The target is a bifunctional inhibitor/plant lipid transfer protein/seed storage helical domain-containing protein from the Heliantheae alliance.

Target sequence: MALLVAVLLARASLVKGVDCNPSFLDPCVPAFKDPKAQATDACCDNLEEKKPCLCVWYMDPETSRYFKMPGADHVSASCGVEFPYRKTCH

Starting antibody Fv, with VH and VL each numbered sequentially: VH: EVQLVESGAEVVKPGASVKMSCKASGYTFTRNSMHWIKQTPGQGLEWIGAIDLRNGKPSYTQKFKVKATLTSDKSSSTAYMQLSSLTSEDSAVYFCARSRISSRSQLDYWGQGTSVTVSS VL: DIVMTQSPASLTVSLGQRATISCRASKSLPGKSFNYVHWYQQRPGQPPKLLIYLASFRFSGVPARFNGSGSGTDFTLNIHPVEEEDAATYYCQHSHNKSATFGSGTKLEIK

Here is the predicted structure of the unmutated complex.
């Protein structure tokens, strides 16, 4: 792992004092993959708490794939968390 | 497991007030809203209002703005509804119900109901 | 305000057959990817419970014989095959801007 990548990951983990570790998306993965799957309270709670991280995750190739999965719109609607869909993240 | 447990039945006189409770467990109380619904026998379901449990801010349908007062207590994970100036028209079963999204009244878990009887 | 018109008011269906319940909104619901119409079942002496949310998604534990569909102003709950335990009153509900509007209910009886 290059030093630059390690520094970027560390900064990505702390956005506005919020830990943006990608593992916080883990409870949402089943609902991202299956458009008929119900998002759990654990998934929705993490997304609400981690709203400041959404752009970081949207821009990162490893986590951006979740927002393109078949269940992404359903997760957004059922959790009441608007994804940075169609907006530029910086 | 998500549970909403409401306070017991009330028999009260016209003109009185009643305050009922809805104790929540099994989820993060302050990341949800609590809704209150009236059911008169044979008349179906009527939405009263909701309280955002994160900030304690209530909203009401126009019909209930004066009749009902919604409050909450974060430390006990309990939501409250007070009905004032009771008349026989207020005799009903009152449900609390949870919504994850305060702007969308998707009521996924319900309490067992509090029966209120207003009699002279 | 949006009025939700529900029909029929009551319905009698034989075991194993199809029950169809309709709900119509008085105006088109605001444009989002999903329709904010939900369906509830209330058995006698019990609180309502969520069956279908966002017009077509089954809530956890709801059997596959319950199917929701519709968009715009017209929404449908289908129950097929109807089971004895499905005898209940069914309500549709629209949610918008922190408020909710319930349909008048449909009482389903099994013969």
């Amino acid at each position: 792992m290059a030093l630059l990548v390690a520094v970027l990951l560390a900064r990505a983990s702390l956005v506005k004092g919020v830990d943006c570790n990608p593992s916080f998306l883990d409870p949402c993965v089943p609902a991202f993959k299956d458009p008929k799957a119900q998002a759990t309270d654990a998934c929705c709670d993490n997304l609400e708490e981690k709203k400041p991280c959404l752009c970081v995750w949207y821009m990162d190739p490893e986590t951006s794939r979740y927002f393109k999965m078949p269940g992404a719109d359903h997760v957004s609607a059922s959790c009441g968390v608007e994804f940075p869909y169609r907006k530029t993240c910086h | 497991e998500v549970q909403l447990v409401e306070s017991g039945a009330e028999v009260v006189k016209p003109g009185a007030s009643v305050k009922m409770s809805c104790k929540a467990s099994g989820y993060t109380f302050t990341r949800n809203s609590m809704h209150w619904i009236k059911q008169t026998p044979g008349q179906g379901l009527e939405w009263i209002g909701a309280i955002d449990l994160r900030n304690g801010k209530p909203s009401y349908t126009q019909k209930f703005k004066v009749k009902a007062t919604l409050t909450s207590d974060k430390s006990s994970s309990t939501a409250y509804m007070q009905l004032s100036s009771l008349t026989s028209e207020d005799s009903a079963v009152y449900f609390c119900a949870r919504s994850r999204i305060s702007s969308r009244s998707q009521l996924d878990y319900w309490g067992q109901g509090t029966s209120v009887t207003v009699s002279s | 305000d949006i009025v939700m018109t529900q029909s029929p008011a009551s319905l009698t269906v034989s075991l194993g057959q199809r029950a169809t319940i309709s709900c119509r909104a008085s105006k088109s619901l605001p444009g989002k990817s999903f329709n904010y119409v939900h369906w509830y079942q209330q058995r006698p002496g019990q609180p309502p419970k969520l069956l279908i949310y966002l017009a077509s998604f089954r809530f956890s534990g709801v059997p596959a014989r319950f199917n929701g569909s519709g968009s715009g102003t017209d929404f449908t709950l289908n129950i097929h095959p109807v089971e004895e335990e499905d005898a209940a009153t069914y309500y549709c509900q629209h949610s918008h801007n922190k408020s909710a509007t319930f349909g008048s209910g449909t009482k389903l009886e099994i013969k």

All structures and binding effects here come from computation, not measurement.

## Variant 1: VL 34 and 57

With VL F34N and F57V in place, predicted binding is weaker than for the starting design, which remains the running best. VL Phe34 lies against target Asp73, His74 and Ala77, and VL Phe57 also meets His74. Losing both rings probably uncovers this helix, but the variant cannot be placed reliably on the target, and neither substitution can be blamed separately.

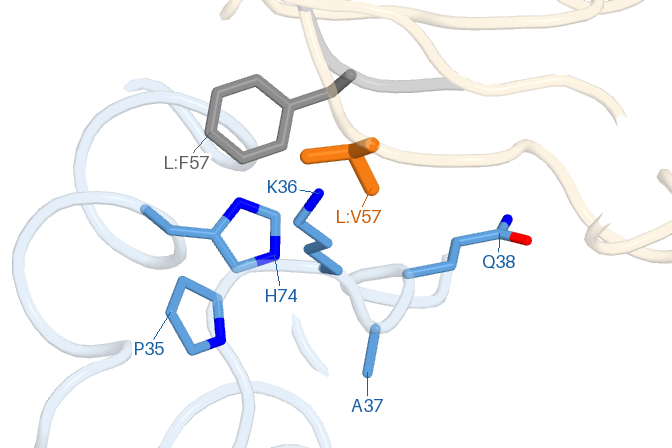
VL F57V near target Lys36, Gln38 and His74, with the old side chain gray, the new one orange and target residues blue. Dashes in these pictures mark polar contacts in a single prediction; the text counts only contacts that most of the models share.

## Variant 2: VH 100

The computed result for VH R100S is much weaker binding. VH Arg100, in CDR-H3, forms salt bridges with target Asp41, Asp45 and Glu48 and rests on Cys44. No dependable structure emerges for the variant, but a short, neutral serine is unlikely to replace a long cation among these acids.

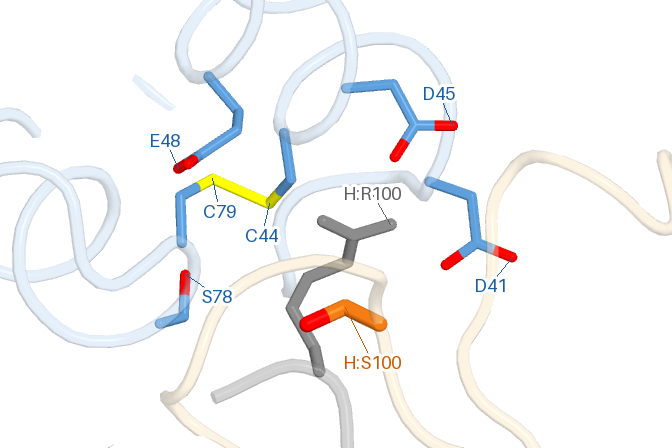
VH R100S with target Asp41, Cys44, Asp45 and Glu48.

## Variant 3: VH 28 and 31

Binding after VH T28I and R31F is predicted to be stronger, and this variant becomes the running best. VH Thr28 only grazes target Asp45, whereas isoleucine packs against it. VH Phe31 gives up the arginine's salt bridges to target Glu48 and Glu49 and lies across those residues and Asp45.

Elsewhere, VL Ser33 and Tyr53 gain contact with target Asp73 and Ser78, respectively, while VH Arg100 loses its bridge to target Glu48. Acidic side chains have nonpolar stems, and covering these may outweigh the lost charge pairs, although the credit belongs to the two substitutions jointly.

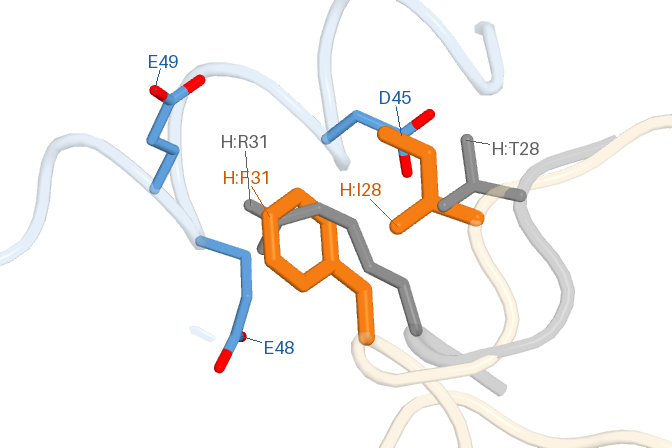
VH T28I and R31F with target Asp45, Glu48 and Glu49.

## Variant 4: VL 34

The sequence containing VL F34D is predicted to bind far more loosely than the running best. Its position on the target is uncertain. Aspartate removes the ring that covers target Asp73, His74 and Ala77, and its negative charge may also repel Asp73.

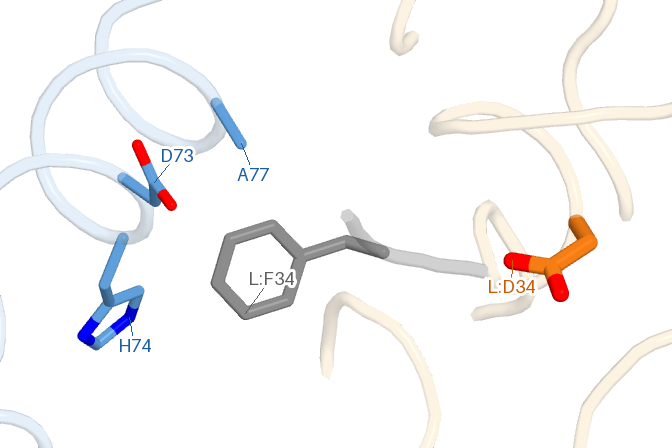
VL F34D laid onto the earlier design's pose, with target Asp73, His74 and Ala77.

## Variant 5: VH 100 and VL 34

With VH R100V and VL F34T in place, modelled binding is much weaker than for the running best. There, VH Arg100 pairs with target Asp45 and lies along Cys44 and Cys79, while VL Phe34 covers the patch around target His74. The new contacts cannot be established, but these small, branched residues supply neither the charge nor the reach of the originals.

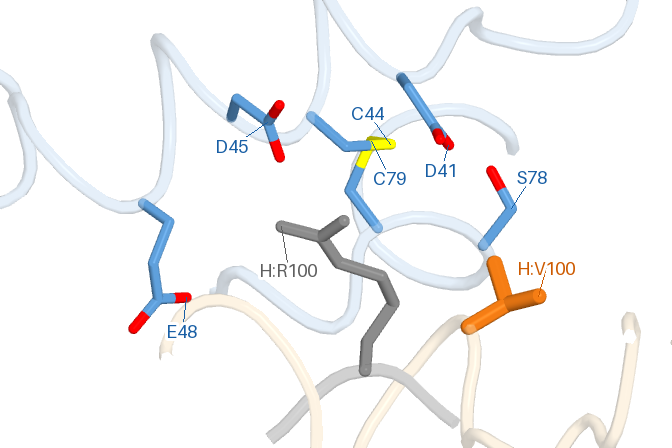
VH R100V superimposed on the earlier design's pose, with target Cys44, Asp45 and Cys79.

## Variant 6: VH 102

For VH S102G, the computation gives tighter binding, making this the running best. VH Ser102 sits against target Gly80, which the new glycine only brushes, so added contact does not explain the gain. Glycine may let CDR-H3 adopt a more comfortable backbone conformation.

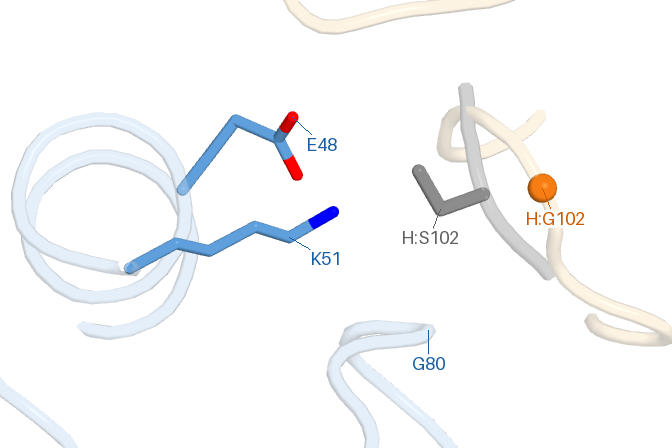
VH S102G with target Glu48, Lys51 and Gly80.

## Variant 7: VH 31 and 54

After VH F31R and R54Y, predicted binding is much weaker. VH Phe31 covers target Asp45, Glu48 and Glu49, but the restored arginine touches only Glu48 and regains no salt bridge. VH Arg54 pairs with target Glu48, whereas tyrosine makes no lasting contact.

VL Ser33 also loses its hydrogen bond and packing with target Asp73, and VL Leu54 loses target Ser78. These losses apparently outweigh any relief from removing a positive charge near target Lys51.

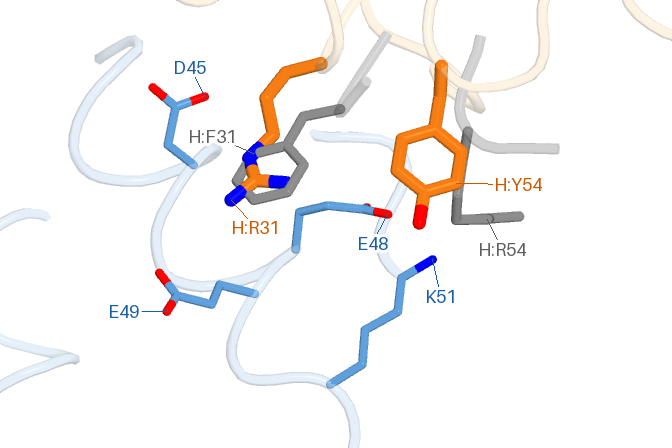
VH F31R and R54Y with target Asp45, Glu48, Glu49 and Lys51.

## Variant 8: VH 100 and 106

The sequence containing VH R100W and Q106H is expected to bind far more loosely, and its modelled placement is unreliable. VH Gln106 makes only glancing contact with target Ser78, whereas VH Arg100 bridges to target Asp45 and rests on Cys44 and Cys79. Tryptophan offers bulk without charge. Together with the serine and valine variants, this suggests that the charge matters, though Q106H may contribute here.

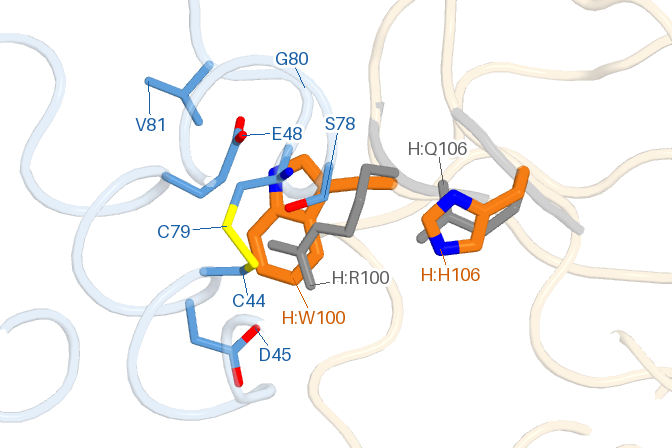
VH R100W and Q106H laid onto the earlier design's pose, with target Cys44, Asp45, Ser78 and Cys79.

## Variant 9: VH 103 and VL 53

With VH S103G and VL Y53F in place, predicted binding falls far below that of the running best. VH Ser103 sits against target Gly80, and the framework residue VL Tyr53 both packs against target His74 and hydrogen-bonds to it. Each substitution removes a hydroxyl group. Loss of the bond to His74 is a plausible cause, but the variant has no trustworthy structure to confirm it.

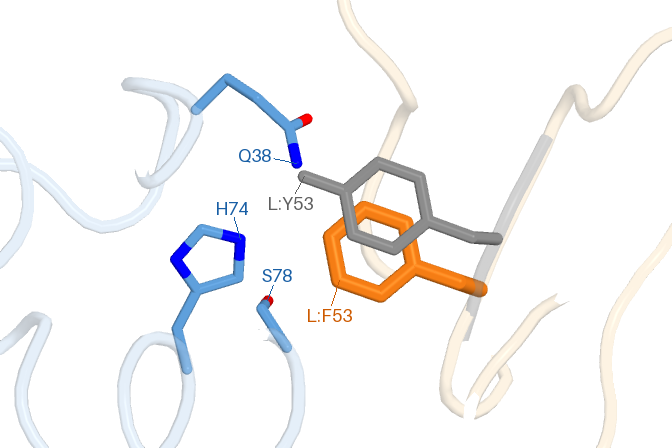
VL Y53F with target Gln38, His74 and Ser78.

## Variant 10: VL 34

The computed effect of VL F34V is weaker binding. Valine keeps the phenylalanine's contact with target Ala77 but no longer reaches Asp73 or His74. Hydrophobic character alone therefore seems insufficient: the side chain probably also needs the breadth to span a turn of the helix.

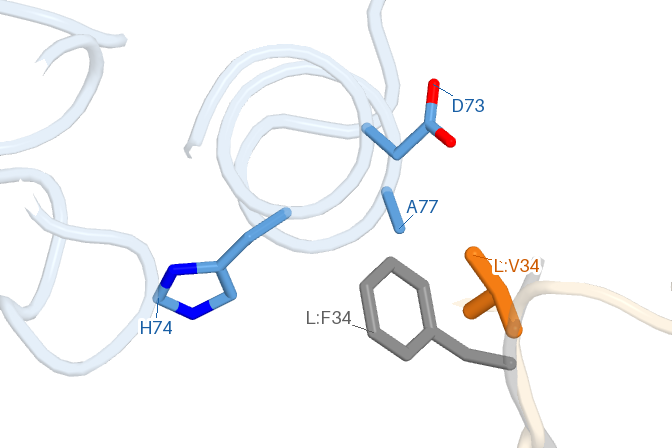
VL F34V with target Asp73, His74 and Ala77.

## Variant 11: VL 32 and 98

Binding after VL K32H and K98S is modelled as stronger, and both substitutions join the running best. Neither position contacts the target consistently, before or after, and the contact gained lies elsewhere, between VL Tyr53 and target Gln38. Removing the lysines may alter loop conformation or overall charge, but local contacts do not explain the result.

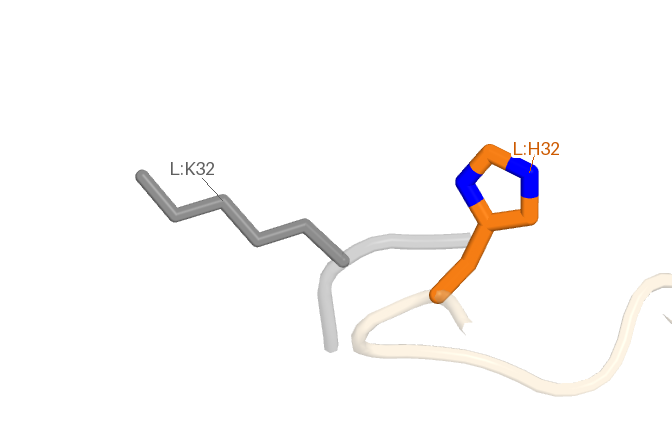
VL K32H, with no target residue close enough to be drawn.

## Variant 12: VH 103 and VL 34

The sequence containing VH S103G and VL F34N is predicted to bind much more loosely. VH Ser103 skims target Ala77 through Gly80, and VL Phe34 covers target Asp73, His74 and Ala77. Neither replacement stays in contact. VH Arg100 also loses a salt bridge to target Asp41, suggesting that the disturbance spreads to the acidic patch.

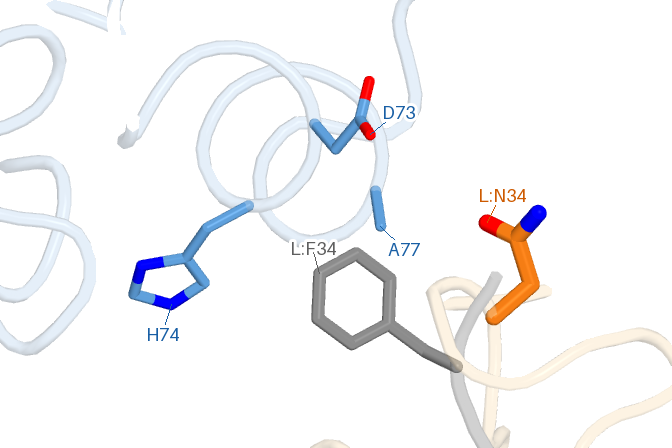
VL F34N with target Asp73, His74 and Ala77.

## Variant 13: VL 34 and 57

With VL F34N and F57I in place, computed binding is weaker than for the running best. VL Ile57 preserves the phenylalanine's contacts with target Lys36 and His74, but VL Asn34 lets go of the helix. VL Tyr53 loses its hydrogen bond and packing with target His74 and gains Ser78. A poorer hold around His74 is thus a likely explanation.

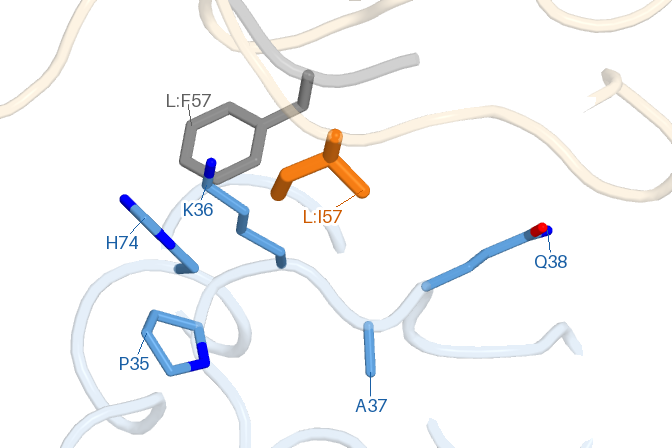
VL F57I with target Pro35, Lys36, Gln38 and His74.

## Variant 14: VH 104 and VL 34

For VH R104L with VL F34N, the computation gives weaker binding. VH Arg104 has no stable target partner, and leucine only brushes target Ala77. VL Asn34 retains none of the ring's contacts, while VL Phe57 gains target Pro35 and VL Tyr53 loses target Gln38. The new contacts seem too modest to replace the ring.

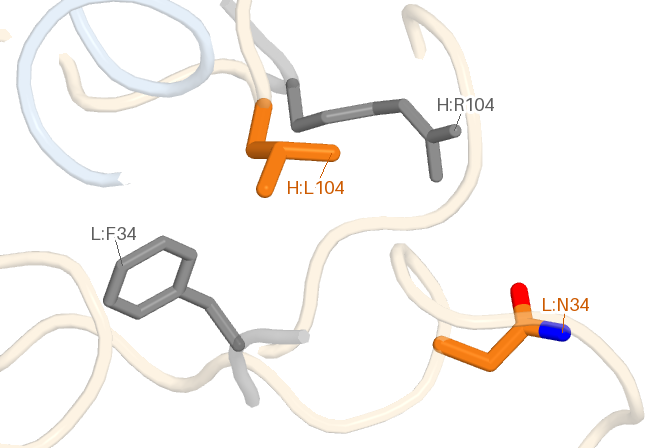
VL F34N and VH R104L, with the old binder laid onto the new pose and no target residue near enough to draw.

## Variant 15: VL 33 and 34

Binding after VL S33Y and F34N is expected to be much weaker. VL Ser33 lightly touches target Asp73, but neither the new tyrosine nor its asparagine neighbor holds on to the target. Again VL Phe57 picks up target Pro35 and VL Tyr53 releases target Gln38. A ring one position earlier in the loop apparently cannot stand in for VL Phe34.

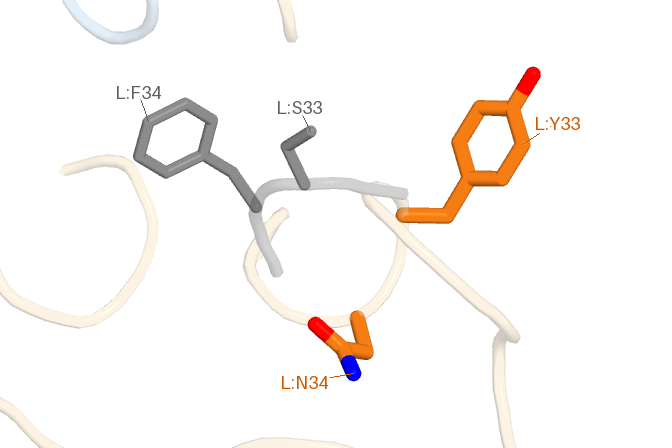
VL S33Y and F34N, with the old binder superimposed on the new pose and no target residue within drawing range.

## Variant 16: VL 34

The sequence containing only VL F34N is predicted to bind far more loosely than the running best. Packing against target Asp73, His74 and Ala77 disappears, and the small, polar amide finds no steady partner. This substitution is therefore enough for a large loss. The milder losses when VL F57I or VH R104L accompanies it hint at partial compensation, which the contacts do not clearly explain.

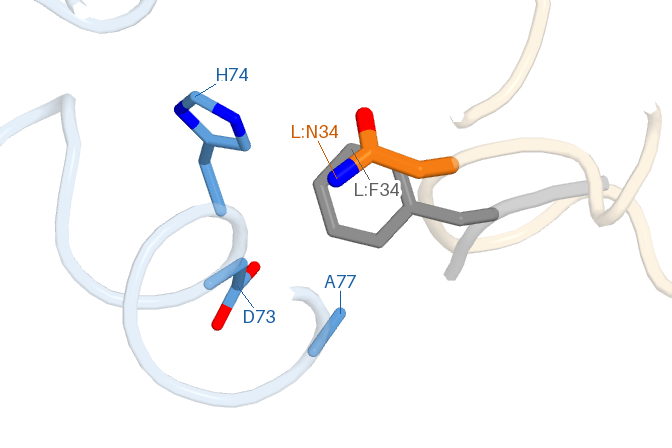
VL F34N beside target Asp73, His74 and Ala77.

## Variant 17: VH 31 and 103

With VH F31N and S103L in place, modelled binding is weaker than for the running best. VH Asn31 hydrogen-bonds to target Asp45 and Glu49 and still packs against Glu48 and Glu49, while VH Leu103 loses the serine's light contacts with target Ala77 through Gly80. VH Arg100, VH Ile101 and VL Tyr36 gain packing with target Asp41, Glu48 and Ala77, respectively, and VL Tyr53 loses target Gln38.

The contacts alone do not explain the decline. Hydrogen bonds at an interface replace bonds to water, so the new ones may add little.

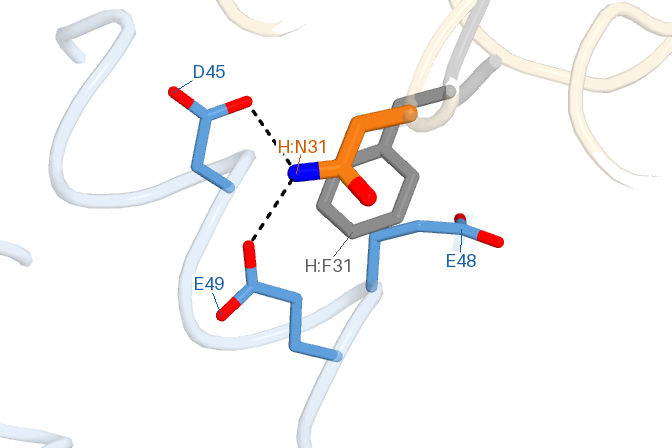
VH F31N with target Asp45, Glu48 and Glu49.

## Variant 18: VH 102 and VL 34

The computed result for VH G102S with VL F34N is much weaker binding. Serine restores closer contact with target Gly80, while asparagine again gives up target Asp73, His74 and Ala77. This agrees with the single substitutions, which favor glycine at VH 102 and phenylalanine at VL 34.

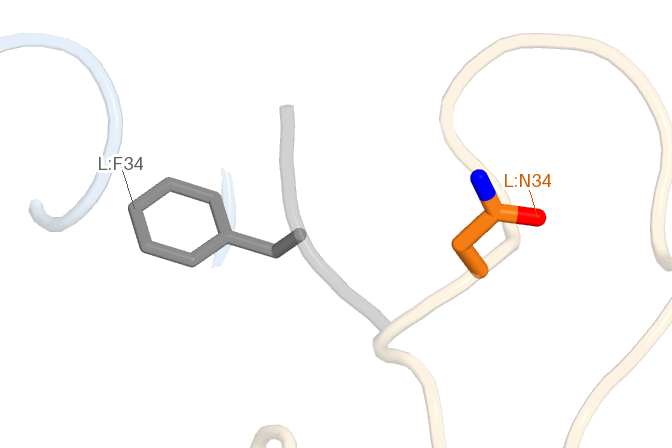
VL F34N, with the old binder laid onto the new pose and no target residue close enough to show.

## What the target wants

The overall best is variant 11, which carries VH T28I, R31F and S102G with VL K32H and K98S. It is predicted to bind far more strongly than the starting design, and its interface is modelled with moderate confidence.

Final sequence: VH: EVQLVESGAEVVKPGASVKMSCKASGYIFTFNSMHWIKQTPGQGLEWIGAIDLRNGKPSYTQKFKVKATLTSDKSSSTAYMQLSSLTSEDSAVYFCARSRIGSRSQLDYWGQGTSVTVSS VL: DIVMTQSPASLTVSLGQRATISCRASKSLPGHSFNYVHWYQQRPGQPPKLLIYLASFRFSGVPARFNGSGSGTDFTLNIHPVEEEDAATYYCQHSHNSSATFGSGTKLEIK

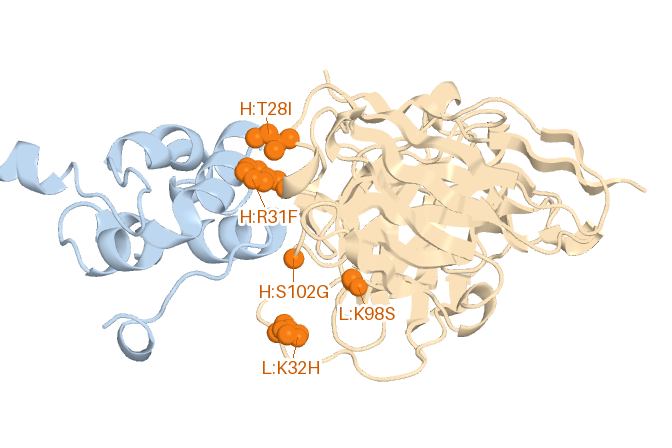
The whole final complex, with the target pale blue, the binder pale orange and side chains that differ from the start as orange spheres.

On the target's acidic helix, the predictions favor positive charge with nonpolar packing alongside. VH Arg100 pairs with target Asp41 and Asp45, VH Arg98 with Asp41, and VH Arg54 with Glu48, although only Arg100 is tested alone. Beside them, VH Ile28 and Phe31 are jointly preferred to threonine and arginine, so not every acid calls for a salt bridge.

Around target His74, the predictions favor aromatic side chains. VL Phe34 has the clearest support, since asparagine, aspartate and valine each do worse. VL Tyr53 adds a hydrogen bond and VL Phe57 adds packing, while VL Leu54 meets target Ala77 and VL Phe59 and Ser60 meet target Gln38. Glycine at VH 102 and the pair VL His32 and Ser98 are also favored, apparently indirectly.

The predictions argue against replacing VH Arg100 with a neutral residue or making VL 34 small or polar. With less certainty, because they appear only in pairs, they also disfavor VL Y53F, VH R54Y and replacing VH Ser103.